Minibinder variants against a Mycobacteriales alpha/beta hydrolase family protein

The target was an alpha/beta hydrolase family protein from Mycobacteriales.

Target sequence: MTGPVPVIVPGLRGSAPSHWQELYAARTDGAVTVPFPAEADRHSIDERTRLLGETVATVDGPVILVAHSAGVLAAVRWVRSLPDGDPVLGRVGGAVLATPPDFGVDWPEPHPRPAMLSAAGWEPIPRRRLPFPSVVAASRTDPLARYRVTAGLAEAWGSRLVDLGDAGHLNPAAGYGEWPLVDELVAELATARSRS

Starting binder sequence: SRLMREVSRIARRLSKEAAAVAEKYYERVQRAKKIGPRRHRFASRAFINWLRQFMEEYAPQLSEEERRIFEGLIEELR

Backbone model:
Amino acid sequence: MTGPVPVIVPGLRGSAPSHWQELYAARTDGAVTVPFPAEADRHSIDERTRLLGETVATVDGPVILVAHSAGVLAAVRWVRSLPDGDPVLGRVGGAVLATPPDFGVDWPEPHPRPAMLSAAGWEPIPRRRLPFPSVVAASRTDPLARYRVTAGLAEAWGSRLVDLGDAGHLNPAAGYGEWPLVDELVAELATARSRS
Amino acid sequence: SRLMREVSRIARRLSKEAAAVAEKYYERVQRAKKIGPRRHRFASRAFINWLRQFMEEYAPQLSEEERRIFEGLIEELR
């Protein structure tokens, strides 16, 4: 009630019912999850940003975005779709931006091809500074992203970079269910919001 | 709902962790229903998406009857 509401921004994942975002949302009262688009719009950046905006609109008061993979790109694109000074941006108290993908590497199956997402408007990735505190969590062994490229996005966005080490893509293929660090990161951002 | 109790039972057989997630989604749908139609629609879409993920992940371990129970709950949520 008194703290910001976590808004979960999923990526393009298929069947992952015990994904860390699902587990986090389940144990976090008040958390809301951005719905996946209809199958026909699965890869639409426009539909994903629309759904994110609608989800934030269901929350009265401040939010913290909790995004994974392509969801990071959708979250950043949504932020850039709003005018400077938009009251909705004032409600975003922070963002956890976990393992964004990198269009300069081939993505292993079953991930879509980078060229398909590029053609769908996911590039260029906006590099303007975000107007709220944020954390980028980067993995040294992410098969979808080079660590240095993710670190460069963090620098451009003005985010604190968290080095996950050998965390793969934070997905079940890398052995992840729970990701307890997310609780600490959200709490950190909630504290920073209340002090500013 | 009767279908939600069946879904919970089936999910618990396959994964207690996933069953806990399902129960939280359902609780959120019920709470969102009391808040208003926009909140209800978004909570329902989120749960429907999760139910489809579960069915796809556990497809070899679900009978045809069990799949019909999940589809019934999805239809109830729409």

All structures and outcomes described here were predicted by computation, and none was measured in an experiment.

Trial 1 gave the binder lysine in place of Phe42 and asparagine in place of Glu56, and ranked lower than the starting design, which remained the incumbent. Phe42, on helix 3, had rested against the target's Pro35, Glu54, Thr55 and Thr58, whereas Glu56 had made no lasting contact. The variant could not be placed reliably on the target. Loss of the ring's packing is the likelier cause, though the mutations were not separated.

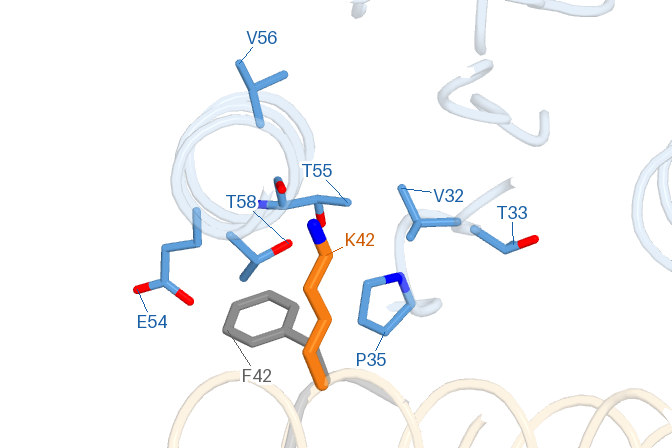
Lysine (orange) in place of binder Phe42 (gray), overlaid on the earlier design's pose, with target Pro35, Glu54, Thr55 and Thr58 (blue). Each close-up shows one of several predicted models, with close polar atoms joined by dashes; the description keeps to bonds found in a majority of the models.

Trial 2 put phenylalanine in place of Ala20 and lysine in place of Arg28, both on binder helix 2, and predicted affinity rose sharply. Ala20 had no consistent partner, but the new ring reached target Ala26 and Arg27. Arg28 had hydrogen-bonded to the target backbone at Ala25 and Thr28; lysine did so at Ala25 and Ala31. Binder Lys24 lost its salt bridge to target Asp29. Added nonpolar packing, a better-placed donor or both could explain the gain. Both mutations were carried forward.

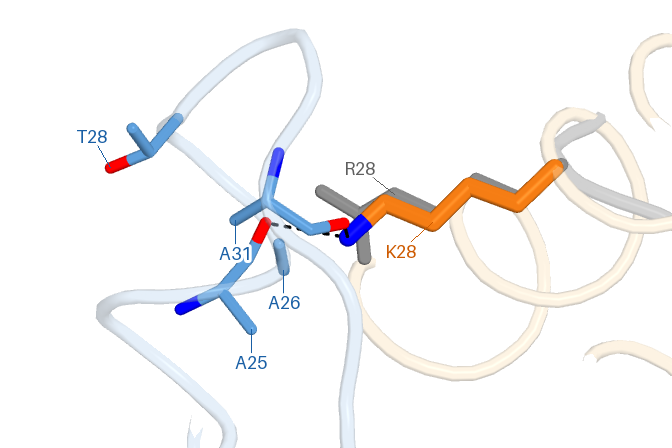
Lysine in place of binder Arg28, with target Ala25, Thr28 and Ala31.

With phenylalanine in place of Glu17 on binder helix 2, trial 3 was predicted to bind worse than the incumbent. Both side chains lay against target Leu23, so the ring found no new partner. The contacts do not explain the loss.

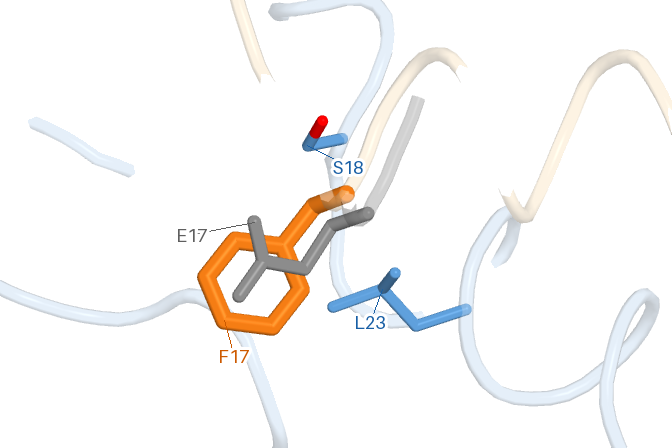
Phenylalanine in place of binder Glu17, with target Ser18 and Leu23.

Trial 4 used alanine in place of Arg45 on binder helix 3, and the modelled interaction got much stronger. Arginine had touched target Pro35 while holding its positive charge near target Arg50. Alanine kept the proline contact and probably relieved the repulsion. Elsewhere, binder Lys28 gained a hydrogen bond to the backbone of target Thr28, binder Arg31 formed a salt bridge with target Asp29, and binder Phe42 reached target Leu51. This variant became the incumbent.

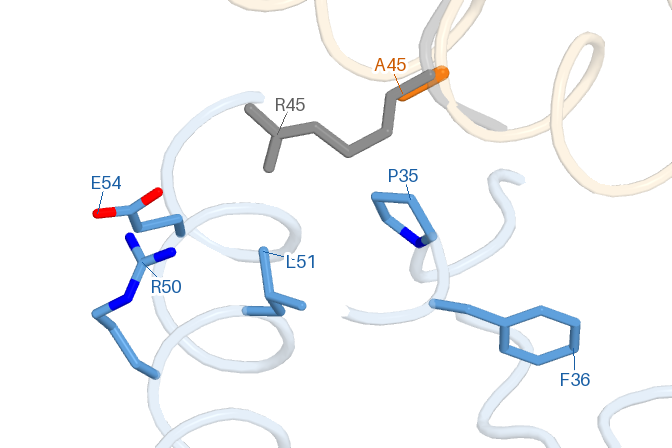
Alanine in place of binder Arg45, with target Pro35 and Arg50.

In trial 5, leucine in place of Lys28 made the binder rank far lower. Lysine had hydrogen-bonded to the target backbone at Ala25, Thr28 and Ala31 and lain against Asp29, where a helix gives way to a loop. Leucine only grazed Ala31, and some contacts along binder helix 3 also disappeared. Carbonyls exposed at the end of a helix suit a positively charged donor, and leucine's inability to serve as one probably explains the drop.

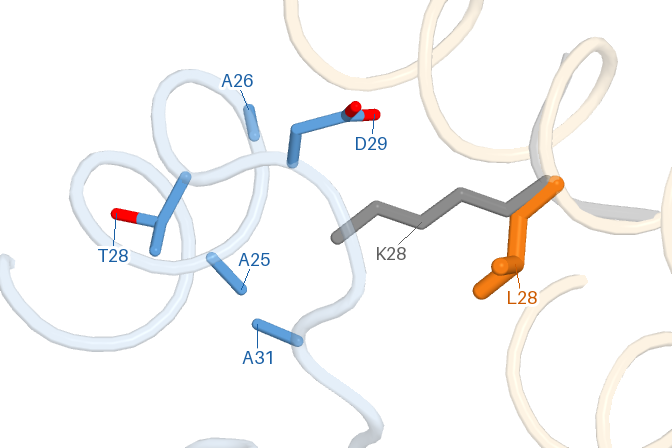
Leucine in place of binder Lys28, with target Ala25, Thr28, Asp29 and Ala31.

Trial 6 combined isoleucine in place of Val21 with leucine in place of Lys28, and the binder's predicted affinity fell far below the incumbent's. Isoleucine kept valine's contacts with target Glu22 and Ala26 and added Leu23. Leucine again gave up the backbone hydrogen bonds, a change already costly alone, and the extra packing evidently did not make up for it.

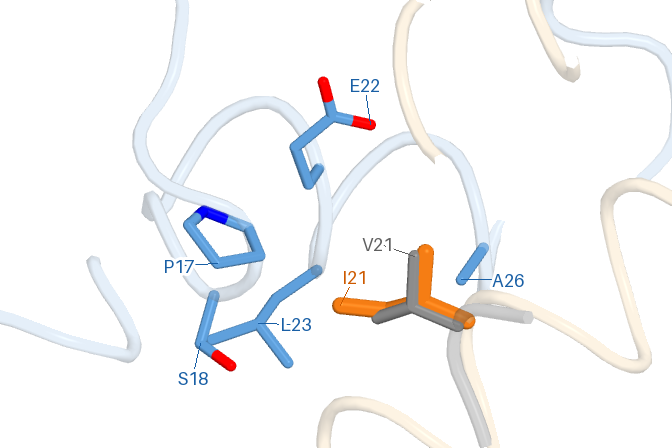
Isoleucine in place of binder Val21, with target Glu22, Leu23 and Ala26.

The binder in trial 7 had asparagine in place of Tyr25 and leucine in place of Lys28, and was predicted to bind much worse. Tyr25, on helix 2, had both leaned on and hydrogen-bonded to target Glu22, which the shorter asparagine scarcely reached. Leu28 made no stable contact. Because that leucine caused a large loss by itself, the cost of removing the tyrosine is unknown.

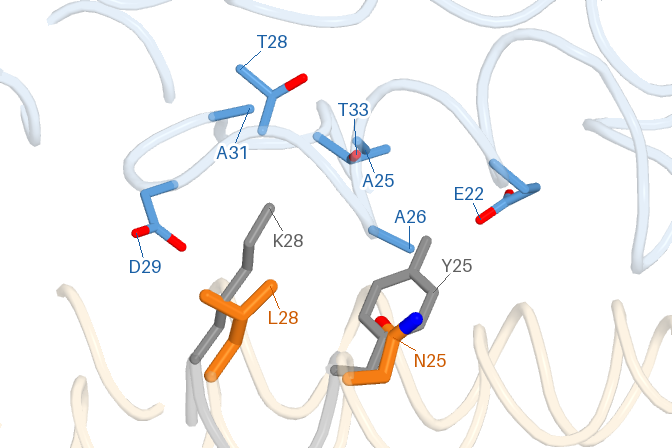
Asparagine in place of binder Tyr25 and leucine in place of binder Lys28, with target Glu22, Ala25, Thr28 and Ala31.

Trial 8, with tyrosine in place of Lys28 and histidine in place of Gln53 in the binder, ranked lower. Tyrosine traded lysine's partners for contact with target Val32 and a hydrogen bond to the backbone of Thr33. On helix 3, histidine kept glutamine's bond to the backbone of target Ser15, while its packing shifted from Gly14 and Ser15 to Arg13 and Gly14. The salt bridge between binder Arg31 and target Asp29 was lost. Losing lysine is a plausible cause, but neither mutation was tested alone.

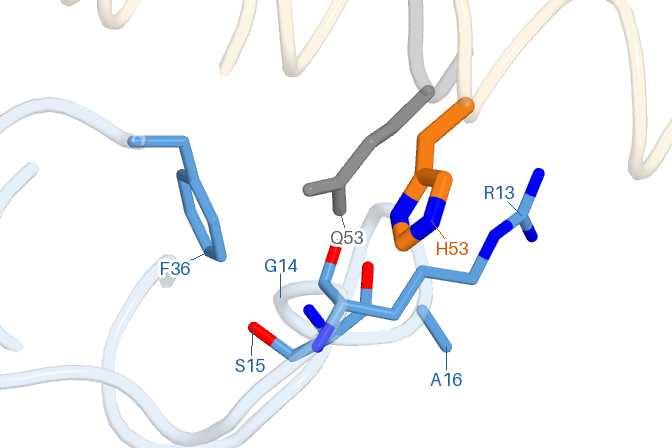
Histidine in place of binder Gln53, with target Arg13, Gly14 and Ser15.

Trial 9 placed two mutations on binder helix 3, leucine in place of Arg38 and glutamate in place of Gln53, and predicted affinity was about unchanged. Leucine settled against target Thr58, which arginine had only brushed. Glutamate formed a salt bridge with target Arg13 and bonded to the backbone of Ala16, but also approached the negative charge of target Glu22. Attraction and repulsion may have cancelled. Neither mutation was kept.

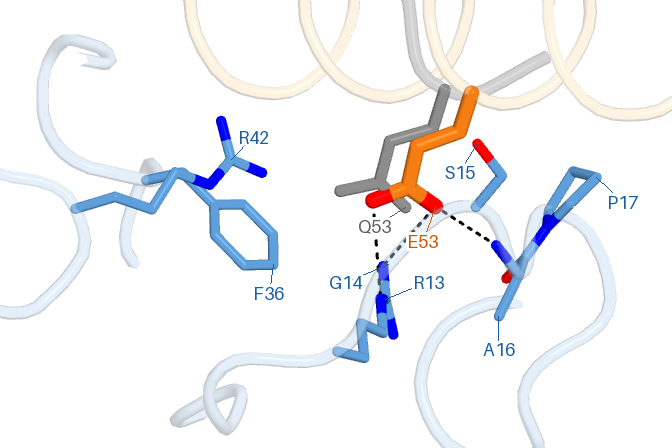
Glutamate in place of binder Gln53, with target Arg13, Ser15 and Ala16.

Tyrosine in place of Trp50 on binder helix 3 left trial 10 roughly level with the incumbent. Each side chain packed against target Pro17 and Glu22 and hydrogen-bonded to the Pro17 backbone. Both offer an aromatic ring bearing a donor, which may be all this site needs. Tryptophan was retained.

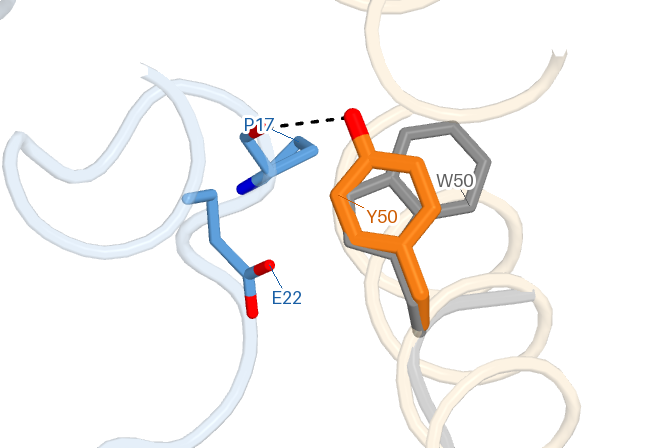
Tyrosine in place of binder Trp50, with target Pro17 and Glu22.

Trial 11 introduced glycine in place of Asn49 on binder helix 3, and the modelled interaction stayed about as strong. Asparagine had touched target Phe36 and hydrogen-bonded to its backbone, while glycine did neither. Either those contacts were worth little, or a new hydrogen bond between binder Gln53 and target Arg13 compensated. The incumbent stood.

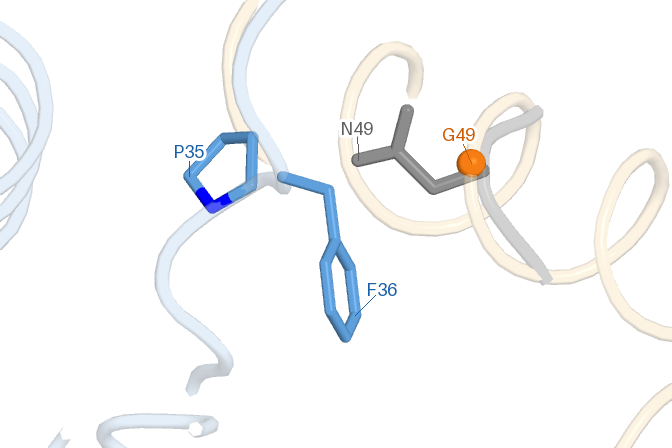
Glycine in place of binder Asn49, with target Pro35 and Phe36.

In trial 12 the binder carried tyrosine in place of Phe42 and ranked about the same. The ring stayed against target Pro35, Glu54 and Thr58 and added a hydrogen bond to Glu54, but lost Leu51 and Thr55. The polar bond seems to have been an even trade for the packing, and the mutation was not adopted.

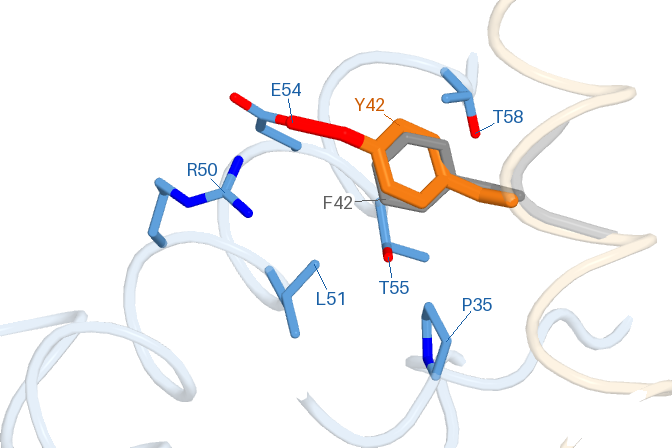
Tyrosine in place of binder Phe42, with target Pro35, Leu51, Glu54, Thr55 and Thr58.

Trial 13 tested tyrosine in place of Phe20, with no clear change in the binder's predicted affinity. Phenylalanine had covered target Ala26 and Arg27, whereas tyrosine held only Ala26 and gained no hydrogen bond. An aromatic ring over Ala26 may be the useful feature the two share. Phe20 stayed in the incumbent.

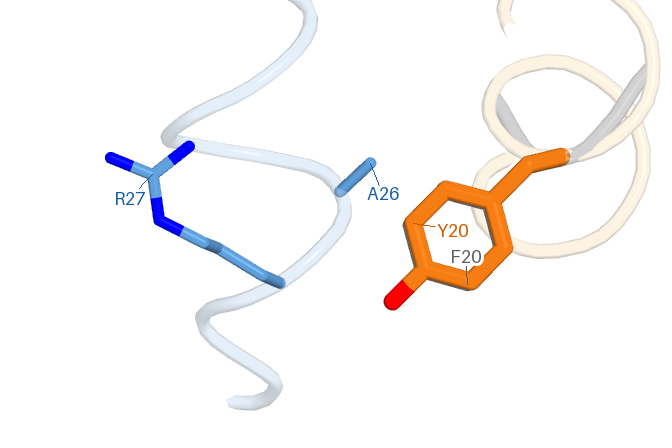
Tyrosine in place of binder Phe20, with target Ala26 and Arg27.

When trial 14 gave the binder leucine in place of Tyr25 and arginine in place of Gln53, the modelled interaction got much weaker. Leucine lost both the packing and the hydrogen bond with target Glu22. Arginine formed its own salt bridge to Glu22 and kept the bond to the backbone of target Ser15. Loss of the tyrosine looks the likelier cause, although a penalty from arginine cannot be excluded.

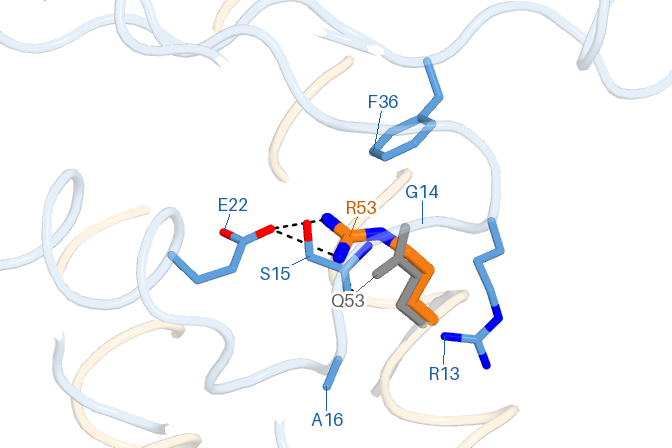
Arginine in place of binder Gln53, with target Gly14, Ser15 and Glu22.

With asparagine in place of Gln53, the binder in trial 15 was predicted to bind about as well as the incumbent. The shorter amide still hydrogen-bonded to the backbone of target Ser15 but no longer nestled against Gly14 and Ser15, suggesting that this packing added little. Glutamine was kept.

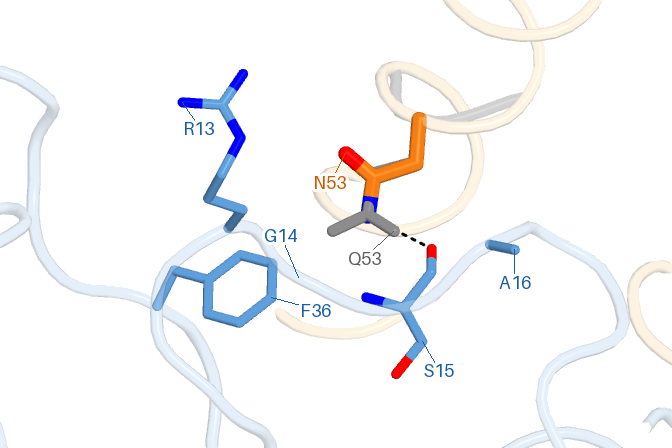
Asparagine in place of binder Gln53, with target Gly14 and Ser15.

Trial 16 paired glutamate in place of Phe20 with arginine in place of Lys28, and the binder's predicted affinity fell steeply. Glutamate found no regular partner where the ring had covered target Ala26 and Arg27. Arginine kept the positive charge but bonded to the target backbone only at Ala25, and binder Arg31 lost its salt bridge to target Asp29. As in trial 2, the two positions changed together, so their shares cannot be assigned.

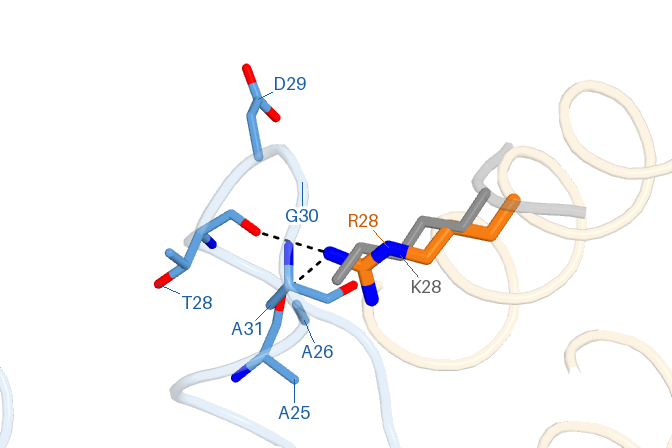
Arginine in place of binder Lys28, with target Ala25, Thr28, Asp29 and Ala31.

Trial 17 put glutamine in place of Glu17 and leucine in place of Phe42, and the binder ranked about level with the incumbent. Glutamine lay against target Leu23 as glutamate had. Leucine held target Pro35, Glu54 and Thr55 but not Leu51 or Thr58. Binder Arg38 and Ala46 picked up contacts with target Thr58 and Pro35 respectively, perhaps offsetting the smaller side chain. Neither mutation was carried forward.

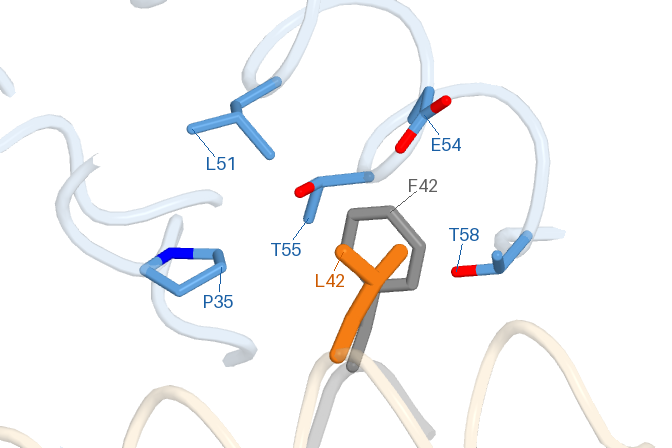
Leucine in place of binder Phe42, with target Pro35, Leu51, Glu54, Thr55 and Thr58.

The best design overall was the incumbent from trial 4, with phenylalanine in place of Ala20, lysine in place of Arg28 and alanine in place of Arg45. It ranked far higher than the start, and its interface was predicted with confidence.

Final binder sequence: SRLMREVSRIARRLSKEAAFVAEKYYEKVQRAKKIGPRRHRFASAAFINWLRQFMEEYAPQLSEEERRIFEGLIEELR

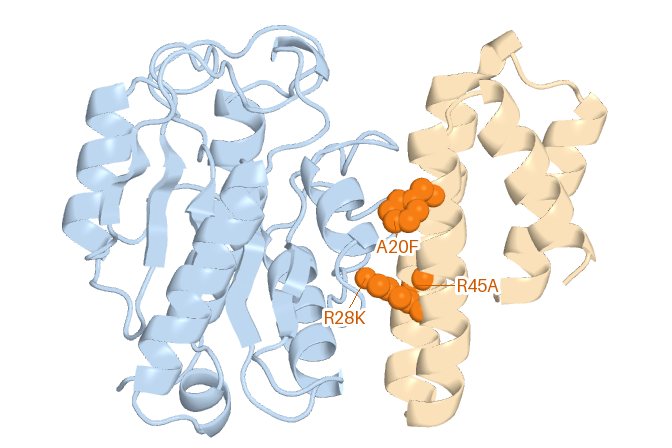
The whole final complex, with the target pale blue, the binder pale orange and the side chains that differ from the start as orange spheres.

On binder helix 2, the predictions favored lysine at position 28, donating hydrogen bonds to the target backbone at Ala25, Thr28 and Ala31, together with phenylalanine or tyrosine at position 20 over target Ala26. They also appeared to favor binder Tyr25 against target Glu22, though it was never changed alone. On helix 3, they favored small, uncharged alanine at position 45, beside target Pro35 and Arg50. Binder position 42 accepted phenylalanine, tyrosine or, in a paired trial, leucine against target Pro35 and the neighboring helix, and position 50 accepted either donor-bearing aromatic against target Pro17. Binder position 49 tolerated glycine, and position 53 either amide.

The clearest things to avoid in the binder, according to the predictions, were leucine at 28, arginine at 45 and phenylalanine at 17. Paired mutations gave less certain warnings against glutamate at 20, lysine at 42, arginine or tyrosine at 28, and removal of Tyr25. An added hydrogen bond or salt bridge was not enough to raise predicted affinity when it came with lost packing or a nearby like charge.